User: The target is phosphopantetheine adenylyltransferase.

Target sequence: MRVLFAGSFDPITIGHADIITRAASFADELVVAVGVNPKKKYMFDQDKRVDMVNAVVAQLGNVRTVKMEGTLIDCAKSNDVSFIVKGVRSQSDVDTELAQAAVNRDLGGVETLFIPSLPELSLVSSSMVRELVHLGLSVSRYVPNEIEPFVAQNRAKKGH

Starting minibinder sequence: LHLGKIEQALVAKNNGKVLAILYVDFKKAKENPKIRKKVKEIVKNFYKKGLIDKKTFDKFMKYL

Backbone model:
């Protein structure tokens, strides 16, 4: 059973790492797909986001990282995925994600597994981490330790 | 447009904690052999791993 977890991971957070670890525990293989929307500005380019995900998942024997090309459904088909995995943090997330899951079922024949976020991680997001980086504040409580060098490198490149 | 559908929650638990949830539309699964096969595969996998009980396994396998 192969499962897909897709996201921007700009950057990967401890919330993402929790979902990845839990999905990897029940799947034969987990594919982590790093997306790109050409209309969206990213703090880290796609190659850096892939490198960060790879650094976090390196010790998991059944996880591989790919660049997401095309739609989520295209990525699921290209990687022969049995199920899409989605982390859910709130009731509004569930309602939105159930609607999307029904569309993915109807259009792509792909089912969705929901992984409820731990309550203590529900406020952690990439956007909060990016704000802390912009403010020059520590991100260490919100990202896996493997991400710290990438944040430091990013700050050096942006200057002051 | 609201599509009238009946989904059943397949709830995988590890040590009493929810690990994952799959909302199964049995009608859609019966109509699509690829979906039905994948859903049967995960139901069997979760049971083998002790993530669902026998009652849940029997229920889902009966309706798929």
């Amino acid at each position: 059973m192969r499962v897909l977890f897709a996201g921007s991971f700009d950057p990967i957070t401890i919330g993402h790492a929790d979902i990845i670890t839990r999905a990897a525990s029940f799947a034969d293989e987990l594919v982590v797909a790093v997306g790109v929307n050409p209309k969206k500005k990213y703090m880290f380019d796609q190659d850096k986001r892939v490198d960060m995900v790879n650094a976090v998942v390196a010790q998991l024997g059944n996880v591989r990282t790919v660049k997401m090309e095309g739609t989520l459904i295209d990525c699921a088909k290209s990687n022969d995925v049995s199920f899409i995995v989605k982390g859910v943090r709130s009731q509004s997330d569930v309602d939105t994600e159930l609607a999307q899951a029904a569309v993915n079922r109807d259009l792509g024949g792909v089912e969705t597994l929901f992984i409820p976020s731990l309550p203590e991680l529900s406020l952690v997001s990439s956007s909060m981490v990016r704000e802390l980086v912009h403010l020059g504040l520590s991100v260490s409580r919100y990202v896996p330790n493997e991400i710290e060098p990438f944040v430091a490198q990013n700050r050096a490149k942006k200057g002051h | 447009l609201h599509l009238g559908k009946i989904e059943q929650a397949l709830v995988a638990k590890n040590n009493g904690k929810v690990l994952a949830i799959l909302y199964v539309d049995f009608k859609k699964a019966k109509e699509n052999p690829k979906i039905r096969k994948k859903v049967k595969e995960i139901v069997k996998n979760f049971y083998k791993k002790g993530l669902i009980d026998k009652k849940t396994f029997d229920k889902f396998m009966k309706y798929l």

Model: Every structure here is a computed model, and every binding outcome is predicted rather than measured.

User: What does I21H do to the starting binder?

Model: I21H is predicted to be severely damaging. In the parent, meaning the best design so far, I21 sits in the binder's second strand and forms a backbone-to-backbone hydrogen bond with target F114. With histidine there, the binder cannot be placed reliably. Histidine has the same backbone groups, so the likely cause is indirect: isoleucine may hold the strand in shape for pairing. I21 stays.

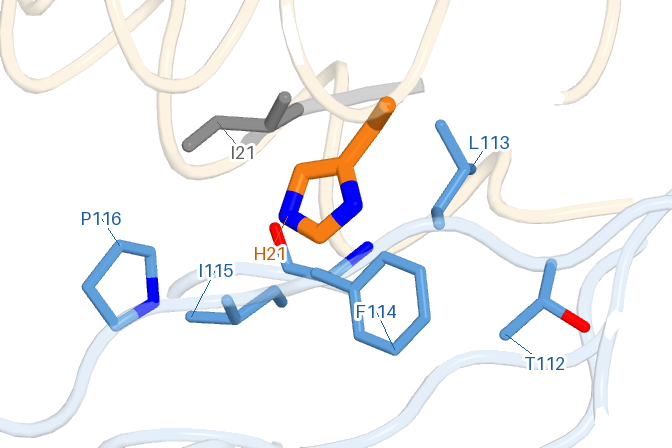
I21H laid onto the parent's pose beside target T112 to P116, with the old side chain gray, the new one orange and target residues blue. Here and below, any dashes link polar atoms that lie close in one sampled model; the discussion ignores those that don't recur across predictions.

User: What about A20L, one position earlier?

Model: This substitution is predicted to be damaging. Binder A20 rests against target F26. Leucine keeps that contact and also reaches target L113, but binder F46 loses its own contact with F26. The larger side chain may crowd out a useful neighbor, and the parent keeps alanine.

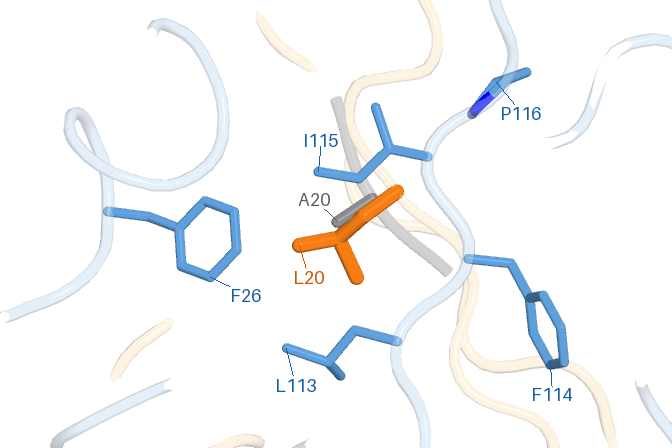
A20L with target F26 and L113 to P116.

User: How does A20E+I21V fare?

Model: The pair is predicted to be very damaging. Where the parent has A20 against target F26 and I21 paired with target F114, this candidate has no dependable binding position. A charge beside a hydrophobic patch could be costly, as could a shorter side chain at 21, but their effects cannot be separated. Neither is kept.

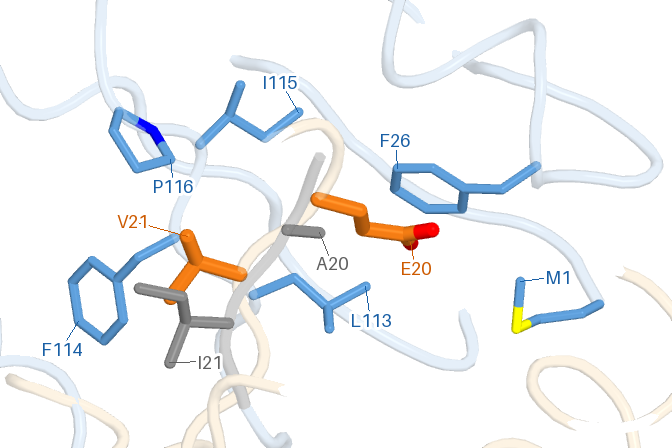
A20E+I21V overlaid on the parent's pose, near target M1, F26, L113 and F114.

User: What happens with N45R, in the binder's second helix?

Model: N45R is predicted to be advantageous. The asparagine only grazes target M1 and F26. Arginine lies against M1, hydrogen bonds to the F26 backbone and forms a salt bridge with target D28, while binder K49 gives up its own bond to that backbone. Arginine's reach and positive charge plausibly suit this acidic loop. This candidate becomes the parent.

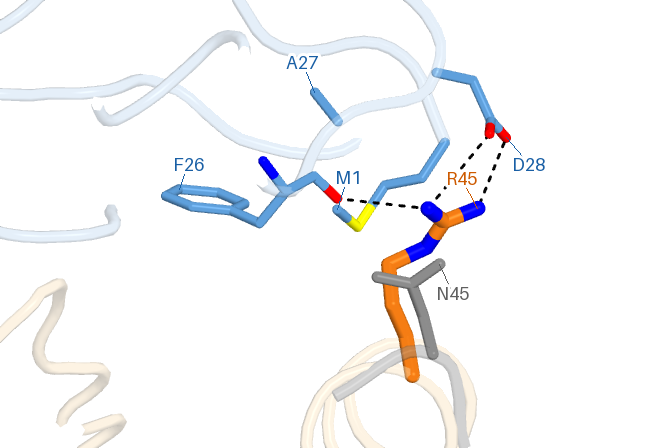
N45R with target M1, F26, A27 and D28.

User: And I42L, in the same helix?

Model: It is predicted to be advantageous too. Leucine touches the same target residues as isoleucine: M1, F83 and L113. Elsewhere, binder F46 loses contact with L113, and binder K28 comes near the like-charged target R105. These shifts do not explain the gain, though leucine's different branching may fit the hydrophobic patch better. The parent now carries I42L+N45R.

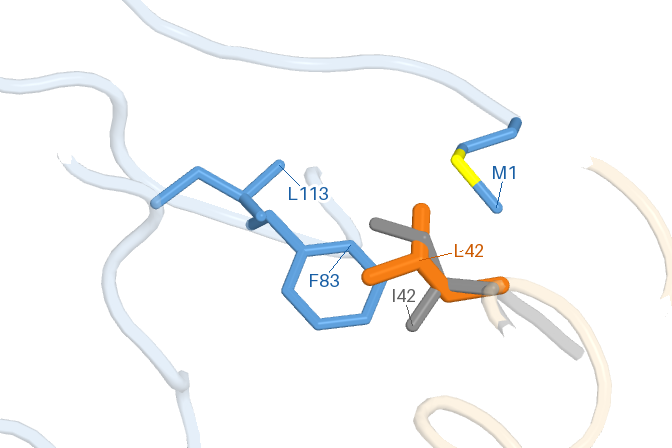
I42L among target M1, F83 and L113.

User: What does K28R do in the binder's first helix?

Model: K28R is predicted to be tolerated, with no clear change. Like the lysine, the arginine sits close to the positive target R105, but it adds a salt bridge with target D106. That attraction may count for little while the repulsion remains. The parent keeps K28.

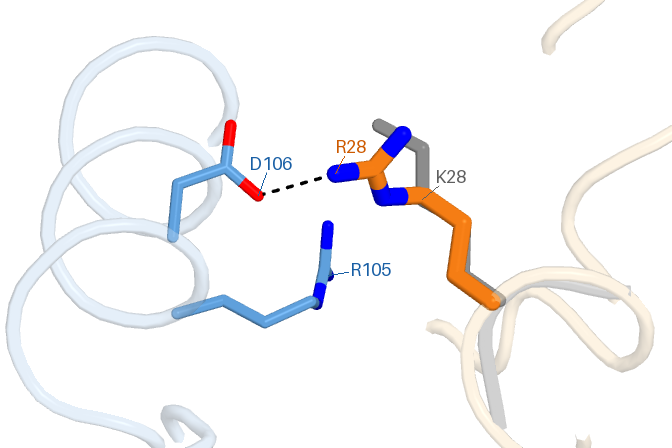
K28R beside target R105 and D106.

User: How does I21M compare with the parent?

Model: Methionine is predicted to be highly damaging. The parent's backbone pairing with target F114 gives way to a complex with no trustworthy arrangement. Hydrophobicity alone therefore seems insufficient at binder position 21. Isoleucine branches at its beta carbon, which favors strands, and flexible methionine may not supply that support. I21 is retained.

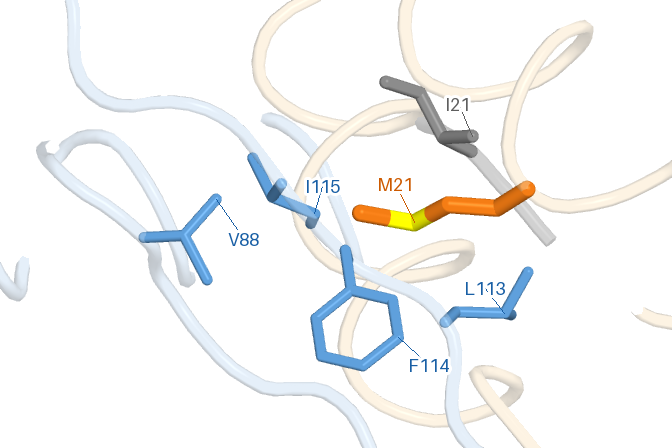
I21M laid onto the parent's pose, with target V88, L113, F114 and I115.

User: What comes of L42V?

Model: The prediction is that L42V is damaging. Binder L42 spans target M1, F83 and L113, whereas valine reaches only F83. Other contacts appear: binder K38 hydrogen bonds to the backbone of target G109, binder R45 meets target A27, and binder F46 regains L113. They apparently do not make up for the shorter side chain, and L42 stays.

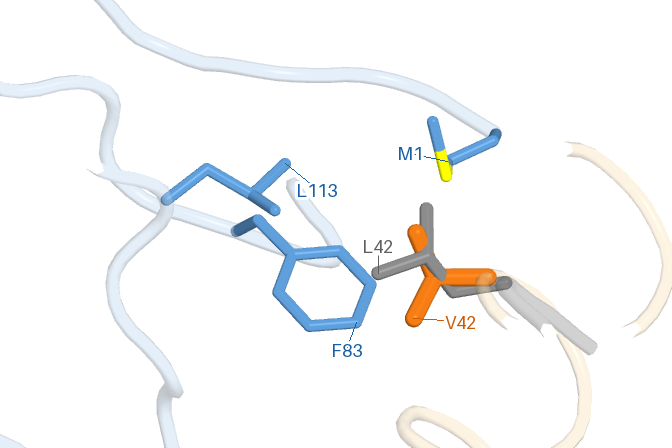
L42V with target M1, F83 and L113.

User: K49D reverses a charge on the binder's second helix. What follows?

Model: The reversal is predicted to be tolerated, leaving the candidate about level with the parent. Binder K49 leans on target F26, while aspartate makes no lasting target contact, and binder R45 also slips off target M1. Those contacts seem to contribute little. With no gain, K49D is not carried forward.

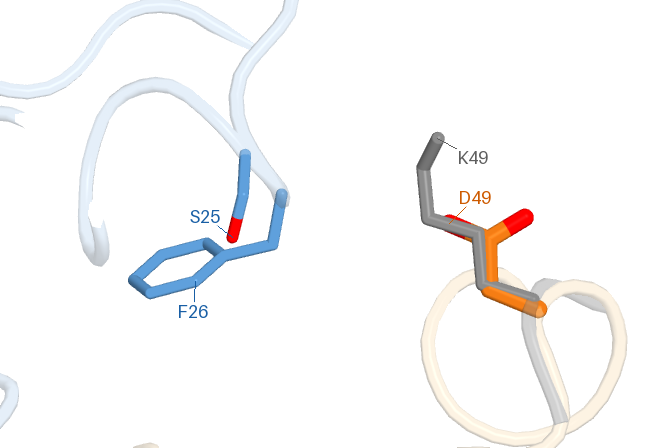
K49D near target S25 and F26.

User: What about V18Q, in the binder's second strand?

Model: V18Q is predicted to be neutral. Glutamine loses valine's contact with target P116 but keeps the hydrogen bond from its backbone to target R22. Binder K28 also ceases to sit near target R105. The backbone may matter more than the side chain at position 18. The parent is unchanged.

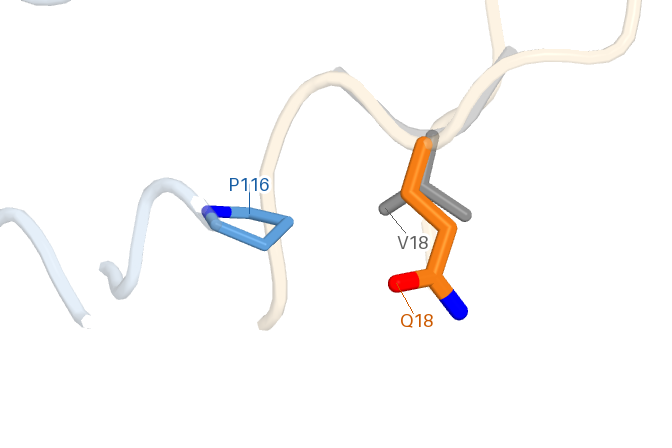
V18Q beside target P116.

User: What is the effect of R45S?

Model: Serine is predicted to be tolerated, with little difference overall. It loses arginine's contacts with target M1, F26 and D28, and the backbone of binder L19 loses its bond to target R22. Meanwhile, binder K49 switches from resting on F26 to bonding with its backbone, which may compensate. Yet K49 also makes that bond alongside N45, so the contacts do not explain why serine matches arginine when asparagine falls short in the earlier parent. R45 stays, though its salt bridge appears dispensable.

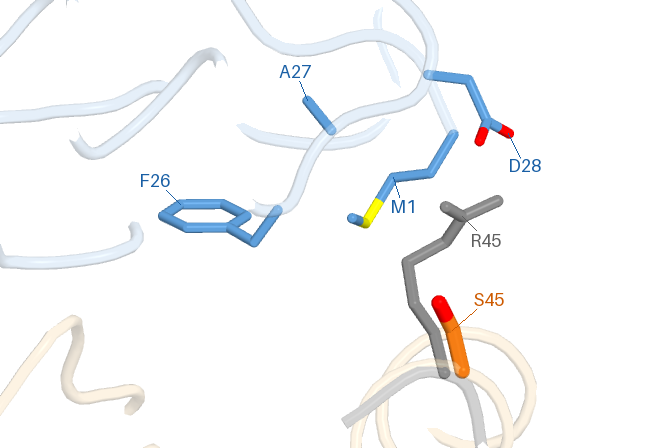
R45S with target M1, F26, A27 and D28.

User: And I21W?

Model: I21W is predicted to be severely damaging. No reliable complex emerges to replace the parent's pairing with target F114. Tryptophan, like histidine and methionine, lacks isoleucine's compact, beta-branched shape, which supports the inference that this shape matters here. The parent keeps I21.

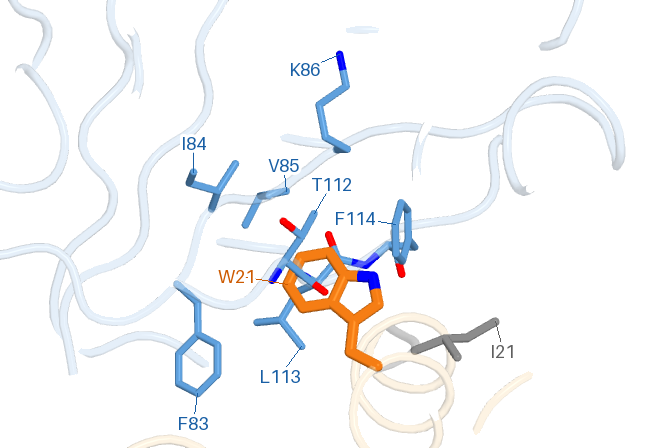
I21W overlaid on the parent's pose, with target F83 to K86 and T112 to F114.

User: What does F46S do in the binder's second helix?

Model: This one is predicted to be very damaging. Binder F46 sits against target F26, and with serine the binder's placement becomes uncertain. A small polar group probably cannot replace the ring's packing, either against the target or within the binder. F46 is kept.

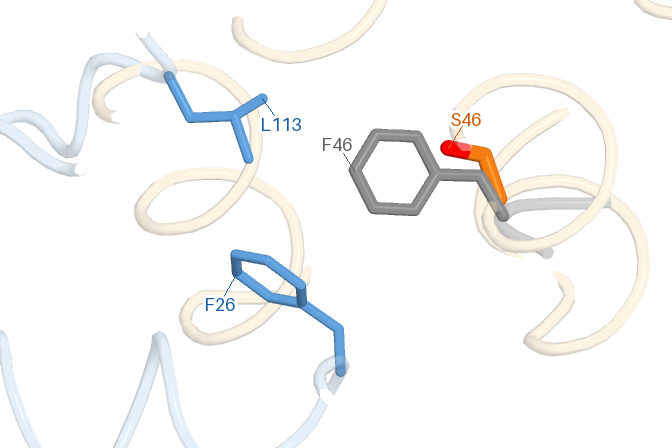
F46S laid onto the parent's pose, near target F26 and L113.

User: How about F46Y?

Model: Tyrosine is also predicted to be strongly damaging. Although it keeps the ring that meets target F26 in the parent, the candidate has no convincing binding position. The added hydroxyl may be too bulky or too polar for the site. Together with serine, this suggests a need for a closely fitting nonpolar side chain, and F46 remains.

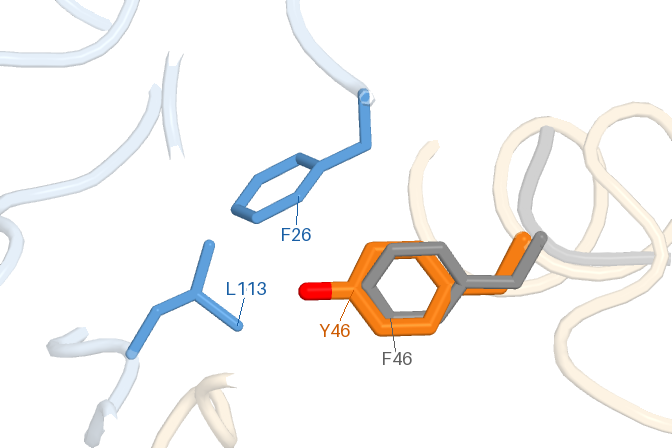
F46Y overlaid on the parent's pose, near target F26 and L113.

User: What happens with Y23S+L51I?

Model: Together they are predicted to be highly damaging. Binder Y23, in the second strand, covers target V94, L98 and F114, while serine only brushes L98 and nearby residues. Binder loop position 51 scarcely reaches target F26 with either side chain. Binder L1 gains contacts with target V88, V94 and P116, and binder L19 loses its backbone bond to target R22. Losing the tyrosine ring is the likelier cause, but neither substitution is tested alone. Both are dropped.

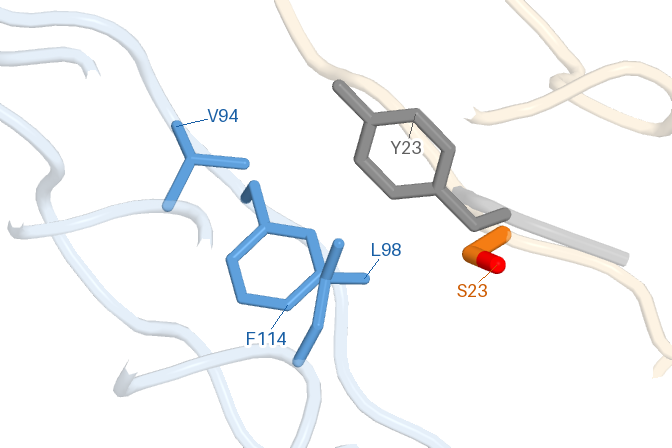
Y23S with target V94, L98 and F114.

User: And I6N+K38N?

Model: This pair is predicted to be advantageous. Binder position 6 lies in a loop and has no persistent target contact before or after. At position 38, in the second helix, asparagine rests against target S82 and F83 just as lysine does. The contacts do not explain the gain, and neither substitution can take the credit alone. Both are carried forward.

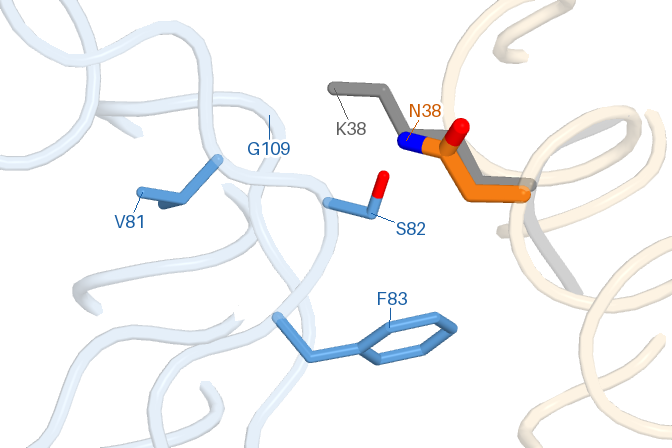
K38N with target V81, S82, F83 and G109.

User: Which design is best overall?

Model: The candidate carrying I6N+K38N+I42L+N45R is predicted to bind far better than the start, and its interface is modeled with confidence.

Its sequence: LHLGKNEQALVAKNNGKVLAILYVDFKKAKENPKIRKNVKELVKRFYKKGLIDKKTFDKFMKYL

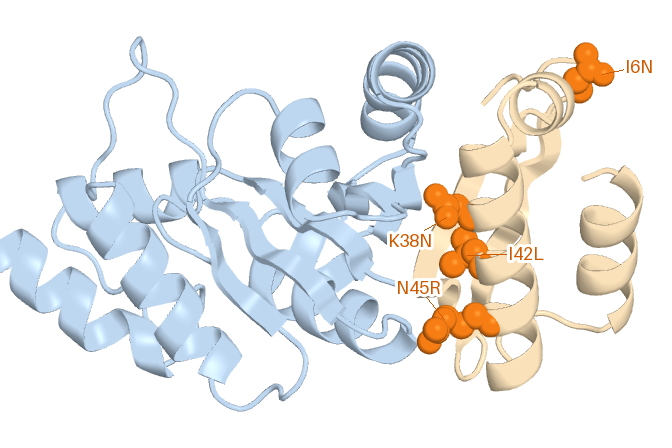
The whole final complex, with the target pale blue, the binder pale orange and the side chains that differ from the start as orange spheres.

User: What does this target want from a binder?

Model: The predictions favor a binder strand paired with the backbone of target F114, with hydrophobic packing around it. On that strand they favor isoleucine at 21, a small alanine at 20 against target F26 and, less certainly, tyrosine at 23 over target V94, L98 and F114. On the binder's second helix they favor leucine at 42, spanning target M1, F83 and L113, and phenylalanine at 46 against target F26.

Other binder positions appear more forgiving. Arginine at 45 is favored over asparagine, though serine does about as well, and positions 18, 28 and 49 each accept the substitution tried. Asparagines at 6 and 38 are favored as a pair.

The predictions argue against histidine, methionine or tryptophan at binder position 21, extra bulk at 20, a shorter side chain at 42 and a hydroxyl-bearing one at 46.